# Side-chain substitutions in a minibinder against Paenibacillus alvei adenylate kinase

The site addressed here, on adenylate kinase from Paenibacillus alvei, poses a problem of mixed chemistry. Leucine, valine and aromatic side chains lie among charged residues and exposed backbone groups, so a binder has to cover nonpolar surface without leaving the neighbouring polar atoms short of partners. The starting design is a helical minibinder of 67 residues. All structures and changes in binding described here come from computation, not from experiment.

Target sequence: MKKLLFVGGVHGVGKTHVCESISKKFNIPTYSASSLISSRKKEMFSKNKRVSDIDHNQDLLIDALSQLGLEENYYLLEGHFCLLNKVGEITRVPKETFFKLSPEVIIVLTDRVEAISHRLKNRDDTHYDLVFLDEFQHEEISYAKEIAELLKIPYYEYNYTVSKGLFEKQIGDHLNK

Starting binder sequence: MTIKEYLEKVKGMSVKEAYEYLKKRLPSRVFFKLSIRREQNPGISDEDEVDVDDLEEFLEAYSEELS

Modelled complex:
């Protein structure tokens, strides 16, 4: 089992901000799955950059992580349990990816969809479909819980609006076990 | 606008330029999915030329909403 803390949550929920805060507080590195895959693809000079290759992208993630040599140290990896396929349908990341990642804990960031939509509107200056965003977040949470059960690891759900202190305490307790 | 008209307009644009154009013209529901799909596709940068074949495949799935 790797010393990986996997951080999920839908687009716009604030994963990067929270991961950076935790990284600073506990002095552990943080990585983004999308950034690791992107760097690997640029190295390979691939023309096929479409979202439709979810399985291939996850294989690239596993390869990138193995090259970092992090087996003995805690780290955060922000990513997703559900992605959109090439026609915009919510699609679960294959469970085999999470078995290969072998995280020690799963953390999912949530918020009210109105708050997420507001952050996305401020960033993108466009209106986002609250019904679809709610569906996306429900699927993300539901599948993350299923994966945590299958891996027999702890699951923590952090609502960005409610309490930062409880989440930081839970992570601190985990790191000191 | 038809899917063909969208594709002709954005052909040759950077990803950034194409998405700015589409944001102003697609129904927000459709553009939201396109925007999320793009953000979740690692390795695509704003400076890359937009892939019109990929975009066509996406837009055809939403033809009823675009008509």
């Amino acid at each position: 089992m790797k010393k990986l803390l996997f951080v999920g949550g839908v687009h716009g929920v604030g994963k990067t901000h929270v991961c950076e805060s935790i990284s600073k507080k506990f002095n552990i590195p943080t990585y983004s799955a999308s950034s690791l895959i992107s760097s690997r693809k640029k190295e390979m000079f691939s023309k096929n950059k479409r979202v439709s290759d979810i399985d291939h992208n996850q294989d690239l993630l596993i390869d990138a992580l193995s090259q970092l040599g992090l087996e003995e140290n805690y780290y955060l990896l922000e990513g997703h349990f559900c992605l959109l396929n090439k026609v915009g349908e919510i699609t679960r990341v294959p469970k085999e990816t999470f078995f290969k990642l072998s995280p020690e804990v799963i953390i999912v960031l949530t918020d009210r969809v109105e708050a997420i939509s507001h952050r996305l509107k401020n960033r993108d200056d466009t209106h986002y479909d609250l019904v679809f965003l709610d569906e996306f977040q429900h699927e993300e949470i539901s599948y993350a819980k299923e994966i945590a059960e299958l891996l027999k690891i702890p699951y923590y759900e952090y609502n960005y609006t409610v309490s930062k202190g409880l989440f930081e305490k839970q992570i601190g307790d985990h790191l000191n076990k | 606008m038809t899917i063909k008209e969208y594709l002709e307009k954005v052909k040759g644009m950077s990803v950034k330029e194409a998405y700015e154009y589409l944001k102003k013209r697609l129904p927000s529901r459709v553009f939201f999915k396109l925007s999320i799909r793009r953000e979740q596709n690692p390795g695509i940068s704003d400076e890359d030329e937009v892939d019109v074949d990929d975009l066509e495949e996406f837009l055809e799935a939403y033809s009823e909403e675009l008509s």

In the starting model, the binder's third helix runs past target His11, Leu83, Leu84 and the stretch from Arg123 to Phe136. Its second helix reaches target Asp124, its fourth covers target Val87, and the loop after the third lies near target Ser34 and Ser38. Each mutant is made from, and compared with, the current lead, which is initially the starting design.

## Phe32→Met

With Phe32→Met in place, predicted binding is stronger than for the starting design. In the binder's third helix, the phenylalanine rests against target Tyr128, Phe132 and Leu133. Methionine keeps Tyr128 and Phe132 but exchanges Leu133 for Asp129, and the backbone of binder Pro42 gains a hydrogen bond to target Lys41. A flexible, unbranched chain may fit between the target's aromatic residues more easily than a rigid ring. This mutant becomes the current lead.

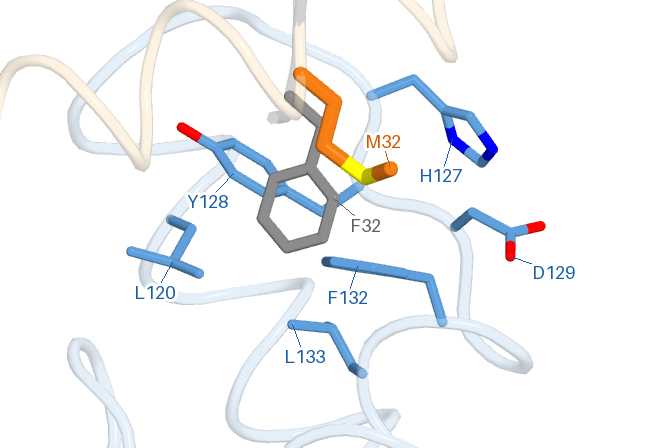
Binder Phe32→Met beside target Tyr128, Asp129, Phe132 and Leu133, with the old side chain in gray, the new one in orange and target residues in blue. Here and below, any dashes link polar atoms that lie close in one sampled model; the text counts only contacts that most of the models share.

## Phe31→Tyr

Phe31→Tyr probably makes no difference to binding. Either ring at this third-helix position lies against target Thr126, and the added hydroxyl finds no hydrogen-bonding partner on the target. A salt bridge appears between binder Asp48 and target Lys49, without evident benefit. The current lead keeps Phe31.

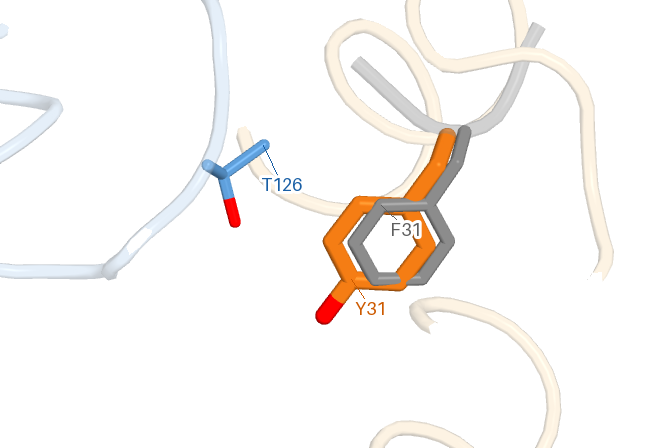
Binder Phe31→Tyr beside target Thr126.

## Ile36→Leu

With Ile36→Leu in place, the binder is predicted to match the current lead. Isoleucine, in the middle of the third helix, contacts target His11, Leu84 and Tyr128. Leucine preserves these contacts and also reaches target Phe132. This largely nonpolar patch seems to accept either branching pattern in a side chain of this size, and Ile36 is retained.

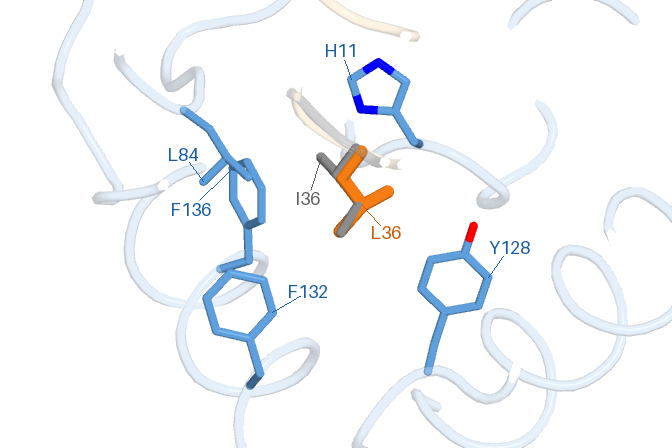
Binder Ile36→Leu among target His11, Leu84, Tyr128, Phe132 and Phe136.

## Gln40→Lys

Carrying Gln40→Lys, the binder is expected to bind the target far less readily. At the end of the third helix, glutamine lies against target Leu83 and hydrogen-bonds to the backbone of target Leu84. Lysine still meets Leu83, but its hydrogen bond goes to target His80 instead. Losing the backbone bond while bringing a positive charge into fairly nonpolar surroundings could account for the large penalty. The mutation is discarded.

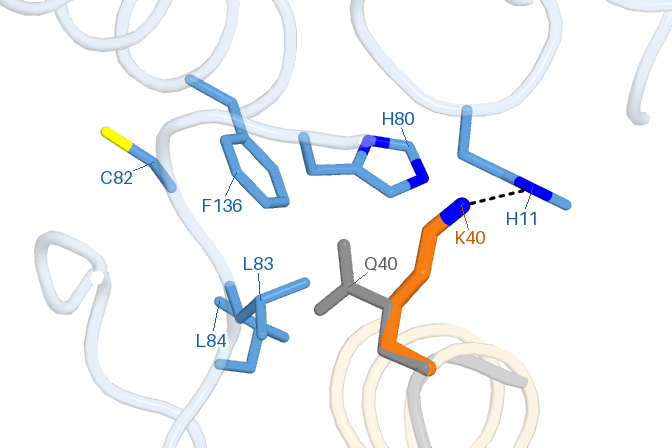
Binder Gln40→Lys near target His80, Leu83 and Leu84.

## Phe31→Leu

There is reason to expect that Phe31→Leu makes binding weaker. Leucine still touches target Thr126, and binder Lys33 even gains contacts with target Leu84 and Gly88, so the contact pattern does not explain the decline. Because tyrosine is tolerated here and leucine is not, a broad aromatic face may cover Thr126 better. Phe31 stays.

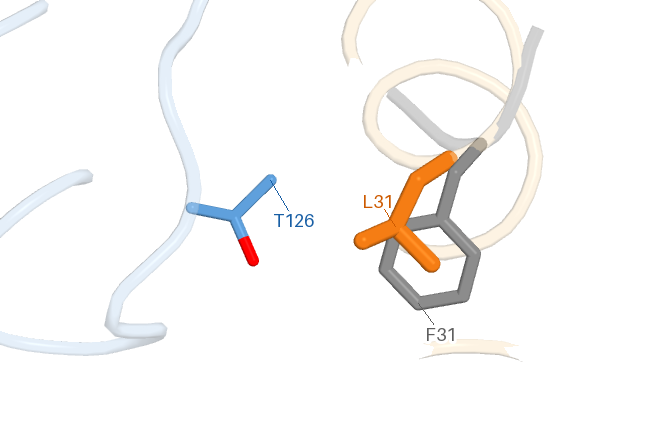
Binder Phe31→Leu next to target Thr126.

## Glu39→Leu and Gln40→Met

With Glu39→Leu and Gln40→Met in place, modelled binding is weaker than for the current lead. Leu39 keeps the glutamate's contact with target His11 but cannot form its salt bridge to target Arg123. Met40 lies against target His80, Leu83 and Phe136, without the hydrogen bond to the Leu84 backbone. Extra nonpolar contact apparently fails to repay the lost polar interactions, although the cost cannot be divided between the mutations. Neither is kept.

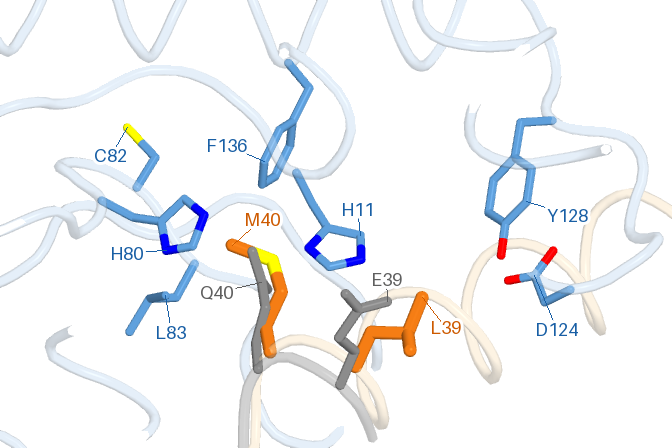
Binder Glu39→Leu and Gln40→Met near target His11, His80, Leu83 and Phe136.

## Lys23→His

Lys23→His probably leaves binding unchanged. From the binder's second helix, lysine donates a hydrogen bond to the backbone of target Asp124. Histidine bonds to the backbone of the adjacent Asp125 and touches target Thr126. One polar link to this target loop seems able to stand in for another. The current lead retains Lys23.

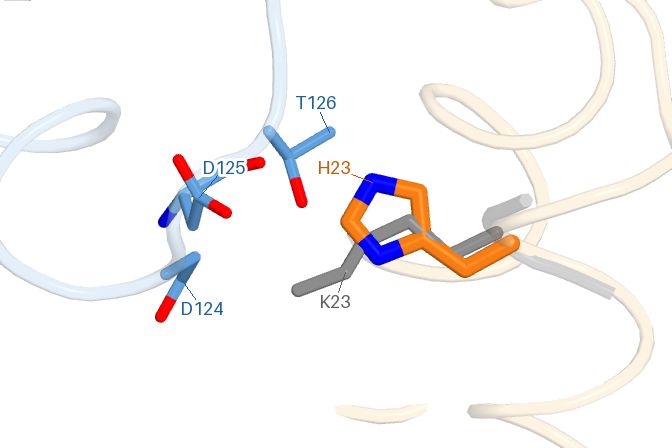
Binder Lys23→His beside target Asp124, Asp125 and Thr126.

## Ala61→Gln

With Ala61→Gln in place, the binder is predicted to underperform the current lead. Both residues contact target Val87 from the fourth helix, and glutamine adds no hydrogen bond to the target. A methyl group may suit this nonpolar neighbour better than a long polar chain, though the unchanged contacts leave that uncertain. Ala61 is retained.

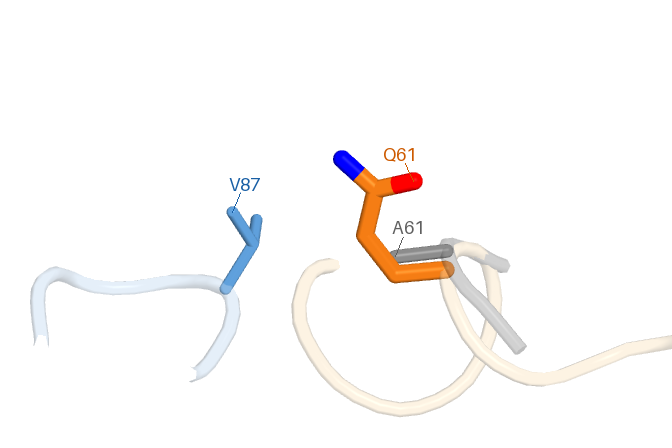
Binder Ala61→Gln against target Val87.

## Glu39→Tyr

Carrying Glu39→Tyr, the binder is expected to bind the target about as readily as before. The salt bridge to target Arg123 disappears, but the tyrosine lies along target His11, Arg123 and Asp124 and hydrogen-bonds to Asp124, as binder Ser35 now also does. These interactions plausibly offset the lost charge pair, which suggests that position 39 need not be acidic. With no net gain, Glu39 stays.

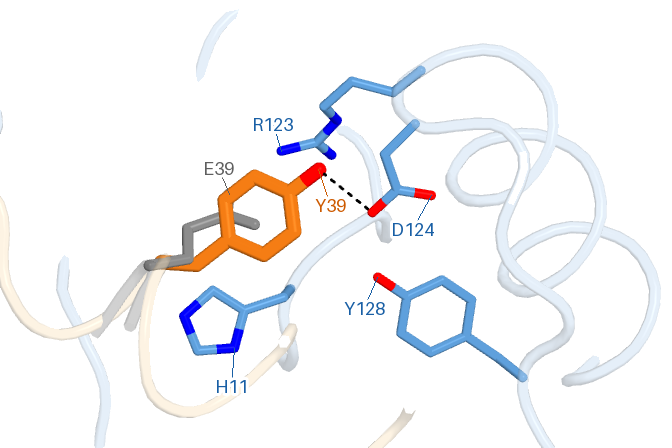
Binder Glu39→Tyr among target His11, Arg123, Asp124 and Tyr128.

## Asn41→Met

There is reason to expect that Asn41→Met makes binding neither stronger nor weaker. In the loop after the third helix, the binder's asparagine hydrogen-bonds to target Lys41, Asn57 and the backbone of Ser52. Methionine gives up these bonds and only grazes Ser52, while binder Ile36 gains contact with target Phe136. The asparagine's bonds may be worth little because water can satisfy the same groups. The mutation is not carried forward.

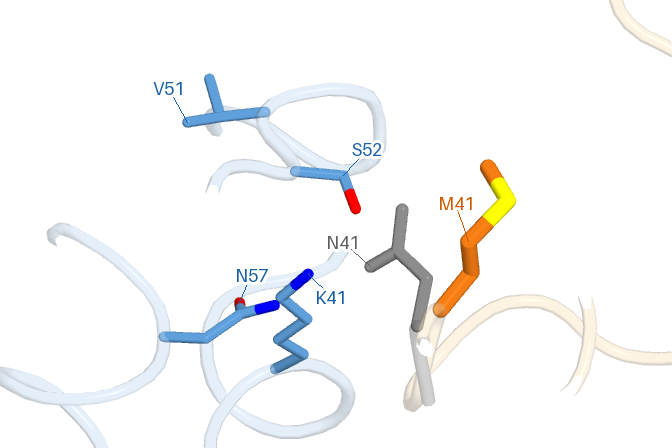
Binder Asn41→Met near target Lys41, Ser52 and Asn57.

## Arg37→Ser

With Arg37→Ser in place, computed binding is weaker than for the current lead. Arginine extends from the third helix to lie along target Lys86 and hydrogen-bond to its backbone. Serine loses both interactions and makes only glancing contact with target Leu84 and Asn85. It is probably too short to offer anything in their place, and it is discarded.

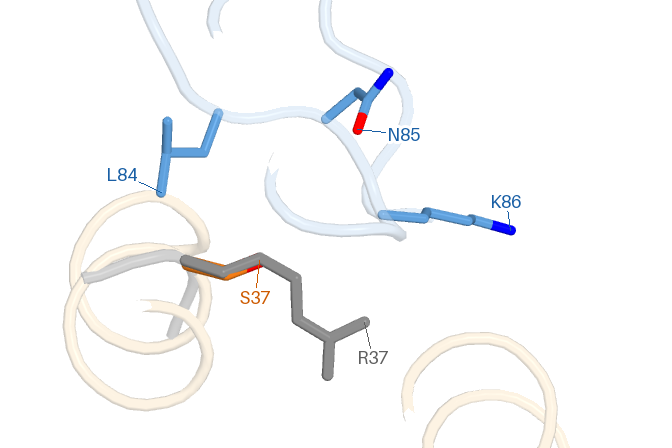
Binder Arg37→Ser near target Leu84, Asn85 and Lys86.

## Lys33→Tyr

Lys33→Tyr probably impairs binding severely. Both side chains contact target Phe132 from the third helix, so the visible losses lie elsewhere. Binder Pro42 loses its contact with target Ile37 and its backbone hydrogen bond to target Lys41, and binder Phe58 separates from target Val87. A new salt bridge from binder Glu57 to target Lys86 does not compensate. The bulky ring may shift the binder's seating where a slender lysine can adapt. Lys33 is retained.

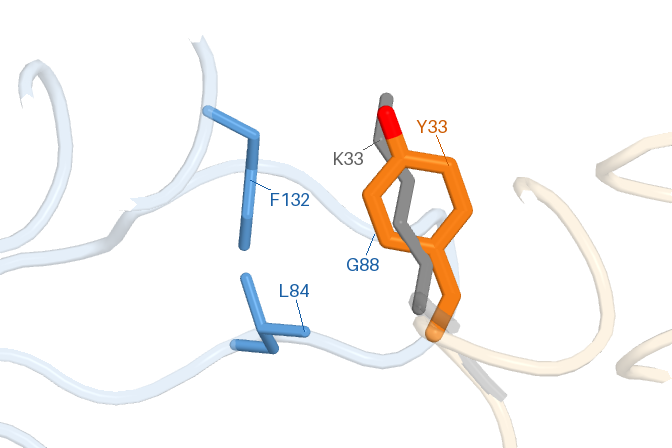
Binder Lys33→Tyr among target Leu84, Gly88 and Phe132.

## Gln40→Ile

With Gln40→Ile in place, the binder is predicted to fall short of the current lead. Isoleucine contacts target His11, His80, Leu83 and Phe136, but its side chain cannot hydrogen-bond to the Leu84 backbone. Binder Asn41 takes up a bond to that backbone, while it and binder Pro42 both lose their bonds to target Lys41. As with methionine, wider nonpolar contact seems a poor exchange for the glutamine amide. Gln40 stays.

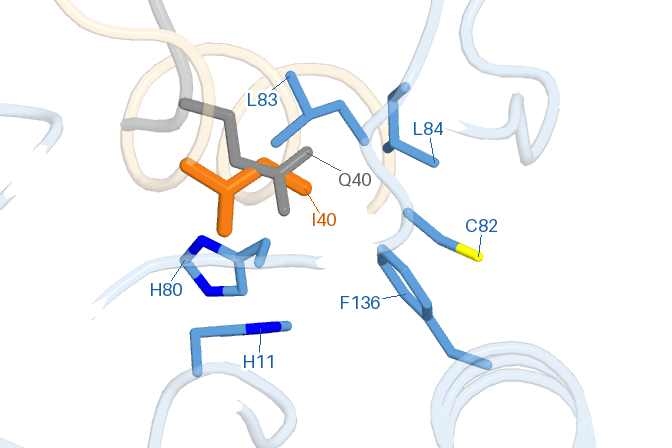
Binder Gln40→Ile among target His11, His80, Leu83, Leu84 and Phe136.

## Arg37→Ile and Pro42→Thr

Carrying Arg37→Ile and Pro42→Thr, the binder is expected to bind the target more readily. Binder Ile37 gives up the arginine's interactions with target Lys86 and settles against target Leu84, a nonpolar contact that serine scarcely makes. In the loop, proline touches target Ser34, Ile37 and Ser38, and its backbone bonds to target Lys41. Threonine instead hydrogen-bonds to the backbone of Ser34 and, through its own backbone, to Ser38.

Elsewhere, binder Lys33 gains contact with target Leu84 and Gly88, and binder Ile36 with target Phe136, while binder Asn41 loses its bond to target Lys41. Better coverage of Leu84 and the new loop bonds could both contribute, but neither mutation is tested alone. Both are carried forward, with Met32, as the current lead.

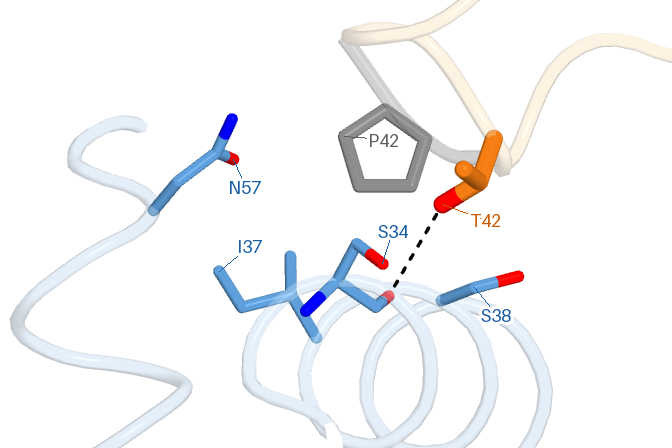
Binder Pro42→Thr near target Ser34, Ile37, Ser38 and Asn57.

## Gln40→Asn and Phe58→Leu

There is reason to expect that Gln40→Asn with Phe58→Leu makes binding much weaker. In the current lead, Gln40 contacts target His11, Leu83 and Leu84 and bonds to the Leu84 backbone. Asparagine, shorter by a methylene, loses that bond and only brushes target His11, His80 and Leu83. Binder Thr42 also loses its bond to target Ser38. In the fourth helix, Leu58 keeps the phenylalanine's contact with target Val87. The contacts point to the amide's reduced reach, but a cost from Leu58 cannot be excluded. Neither mutation is kept.

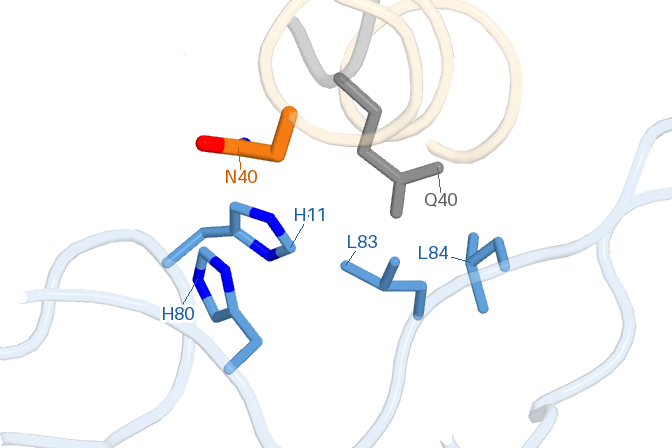
Binder Gln40→Asn near target His11, His80, Leu83 and Leu84.

## Ile36→Val and Gln40→Ser

With Ile36→Val and Gln40→Ser in place, predicted binding is far weaker than for the current lead. Valine retains target Leu84, Tyr128 and Phe136 but no longer reaches His11. Serine touches only target Leu83, without the Leu84 backbone bond, and binder Thr42 again loses its bond to target Ser38. Shortening both side chains probably leaves the centre of the interface underfilled, though their separate effects are unknown. The pair is discarded.

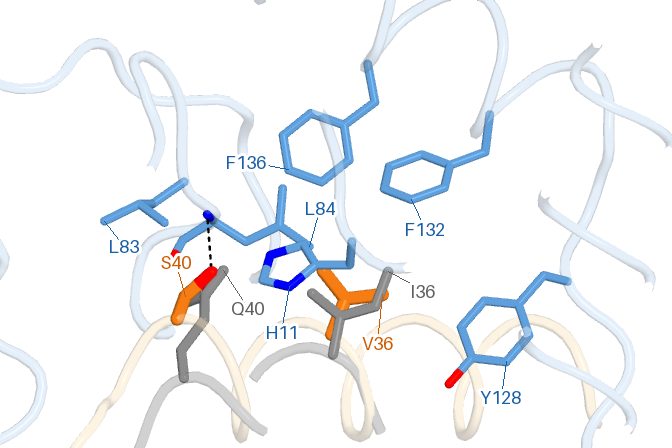
Binder Ile36→Val and Gln40→Ser among target His11, Leu83, Leu84, Tyr128 and Phe136.

## Lys23→Phe and Phe58→Leu

Lys23→Phe together with Phe58→Leu probably impairs binding greatly. In the current lead, Lys23 hydrogen-bonds to the backbone of target Asp124 and forms a salt bridge with Asp125. Phenylalanine merely rests against Asp125 and, unlike histidine, offers this acidic loop no side-chain donor. Leu58 still touches target Val87, but binder Tyr62 loses its nonpolar contact there, and binder Ser35 loses a hydrogen bond to target Tyr128. Phe58→Leu appears only in double mutants, so its share of the penalty is unresolved. The current lead is unchanged.

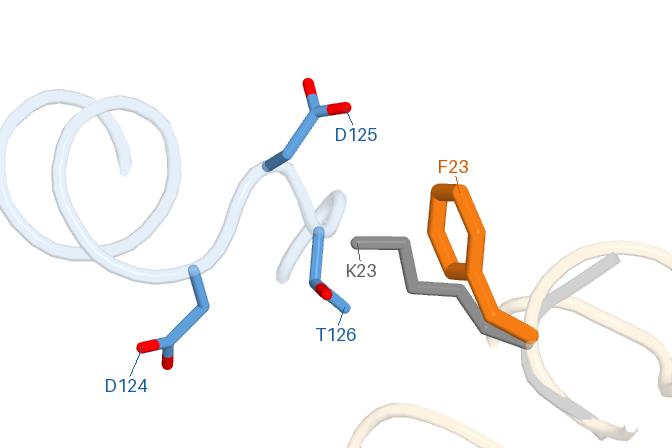
Binder Lys23→Phe beside target Asp124, Asp125 and Thr126.

## The resulting design and the preferences of the site

The best design overall carries Phe32→Met, Arg37→Ile and Pro42→Thr. It is predicted to bind far better than the starting design, and its interface is modelled with confidence.

Final binder sequence: MTIKEYLEKVKGMSVKEAYEYLKKRLPSRVFMKLSIIREQNTGISDEDEVDVDDLEEFLEAYSEELS

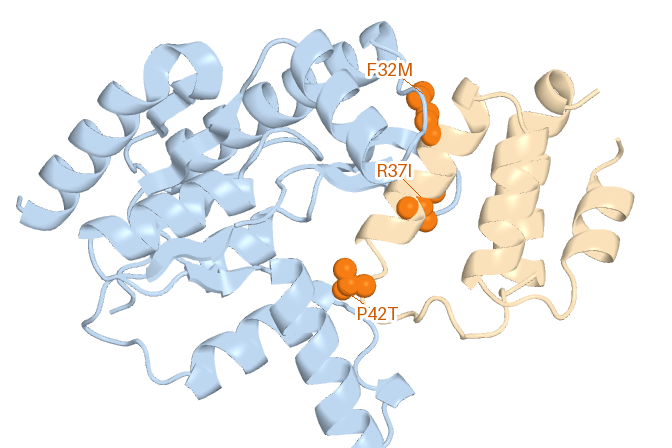
The whole final complex, with the target in pale blue, the binder in pale orange and the side chains that differ from the starting design as orange spheres.

The predictions favor an interface carried by the binder's third helix, with well-fitted nonpolar side chains around a precisely placed amide. They prefer methionine to phenylalanine at position 32, against target Tyr128 and Phe132, an aromatic ring at 31 over target Thr126, and isoleucine or leucine at 36 near target His11 and Leu84. Isoleucine at 37, on target Leu84, and threonine at 42, bonded to target Ser34 and Ser38, are favored as a pair. Glutamine at 40 is the most consistent preference, since every mutant that replaces it loses that residue's bond to the target Leu84 backbone and is predicted to bind less well.

Around this core, the models favor a side chain that can bond to the target's Arg123 to Asp125 stretch at both 23 (lysine or histidine) and 39 (glutamate or tyrosine). Binder Phe58, Ala61 and Tyr62 cover target Val87, while position 41 appears more permissive. The predictions argue against tyrosine in place of the slender Lys33, leucine at 31, serine at 37, glutamine at 61, and charged, nonpolar or shorter substitutes for Gln40.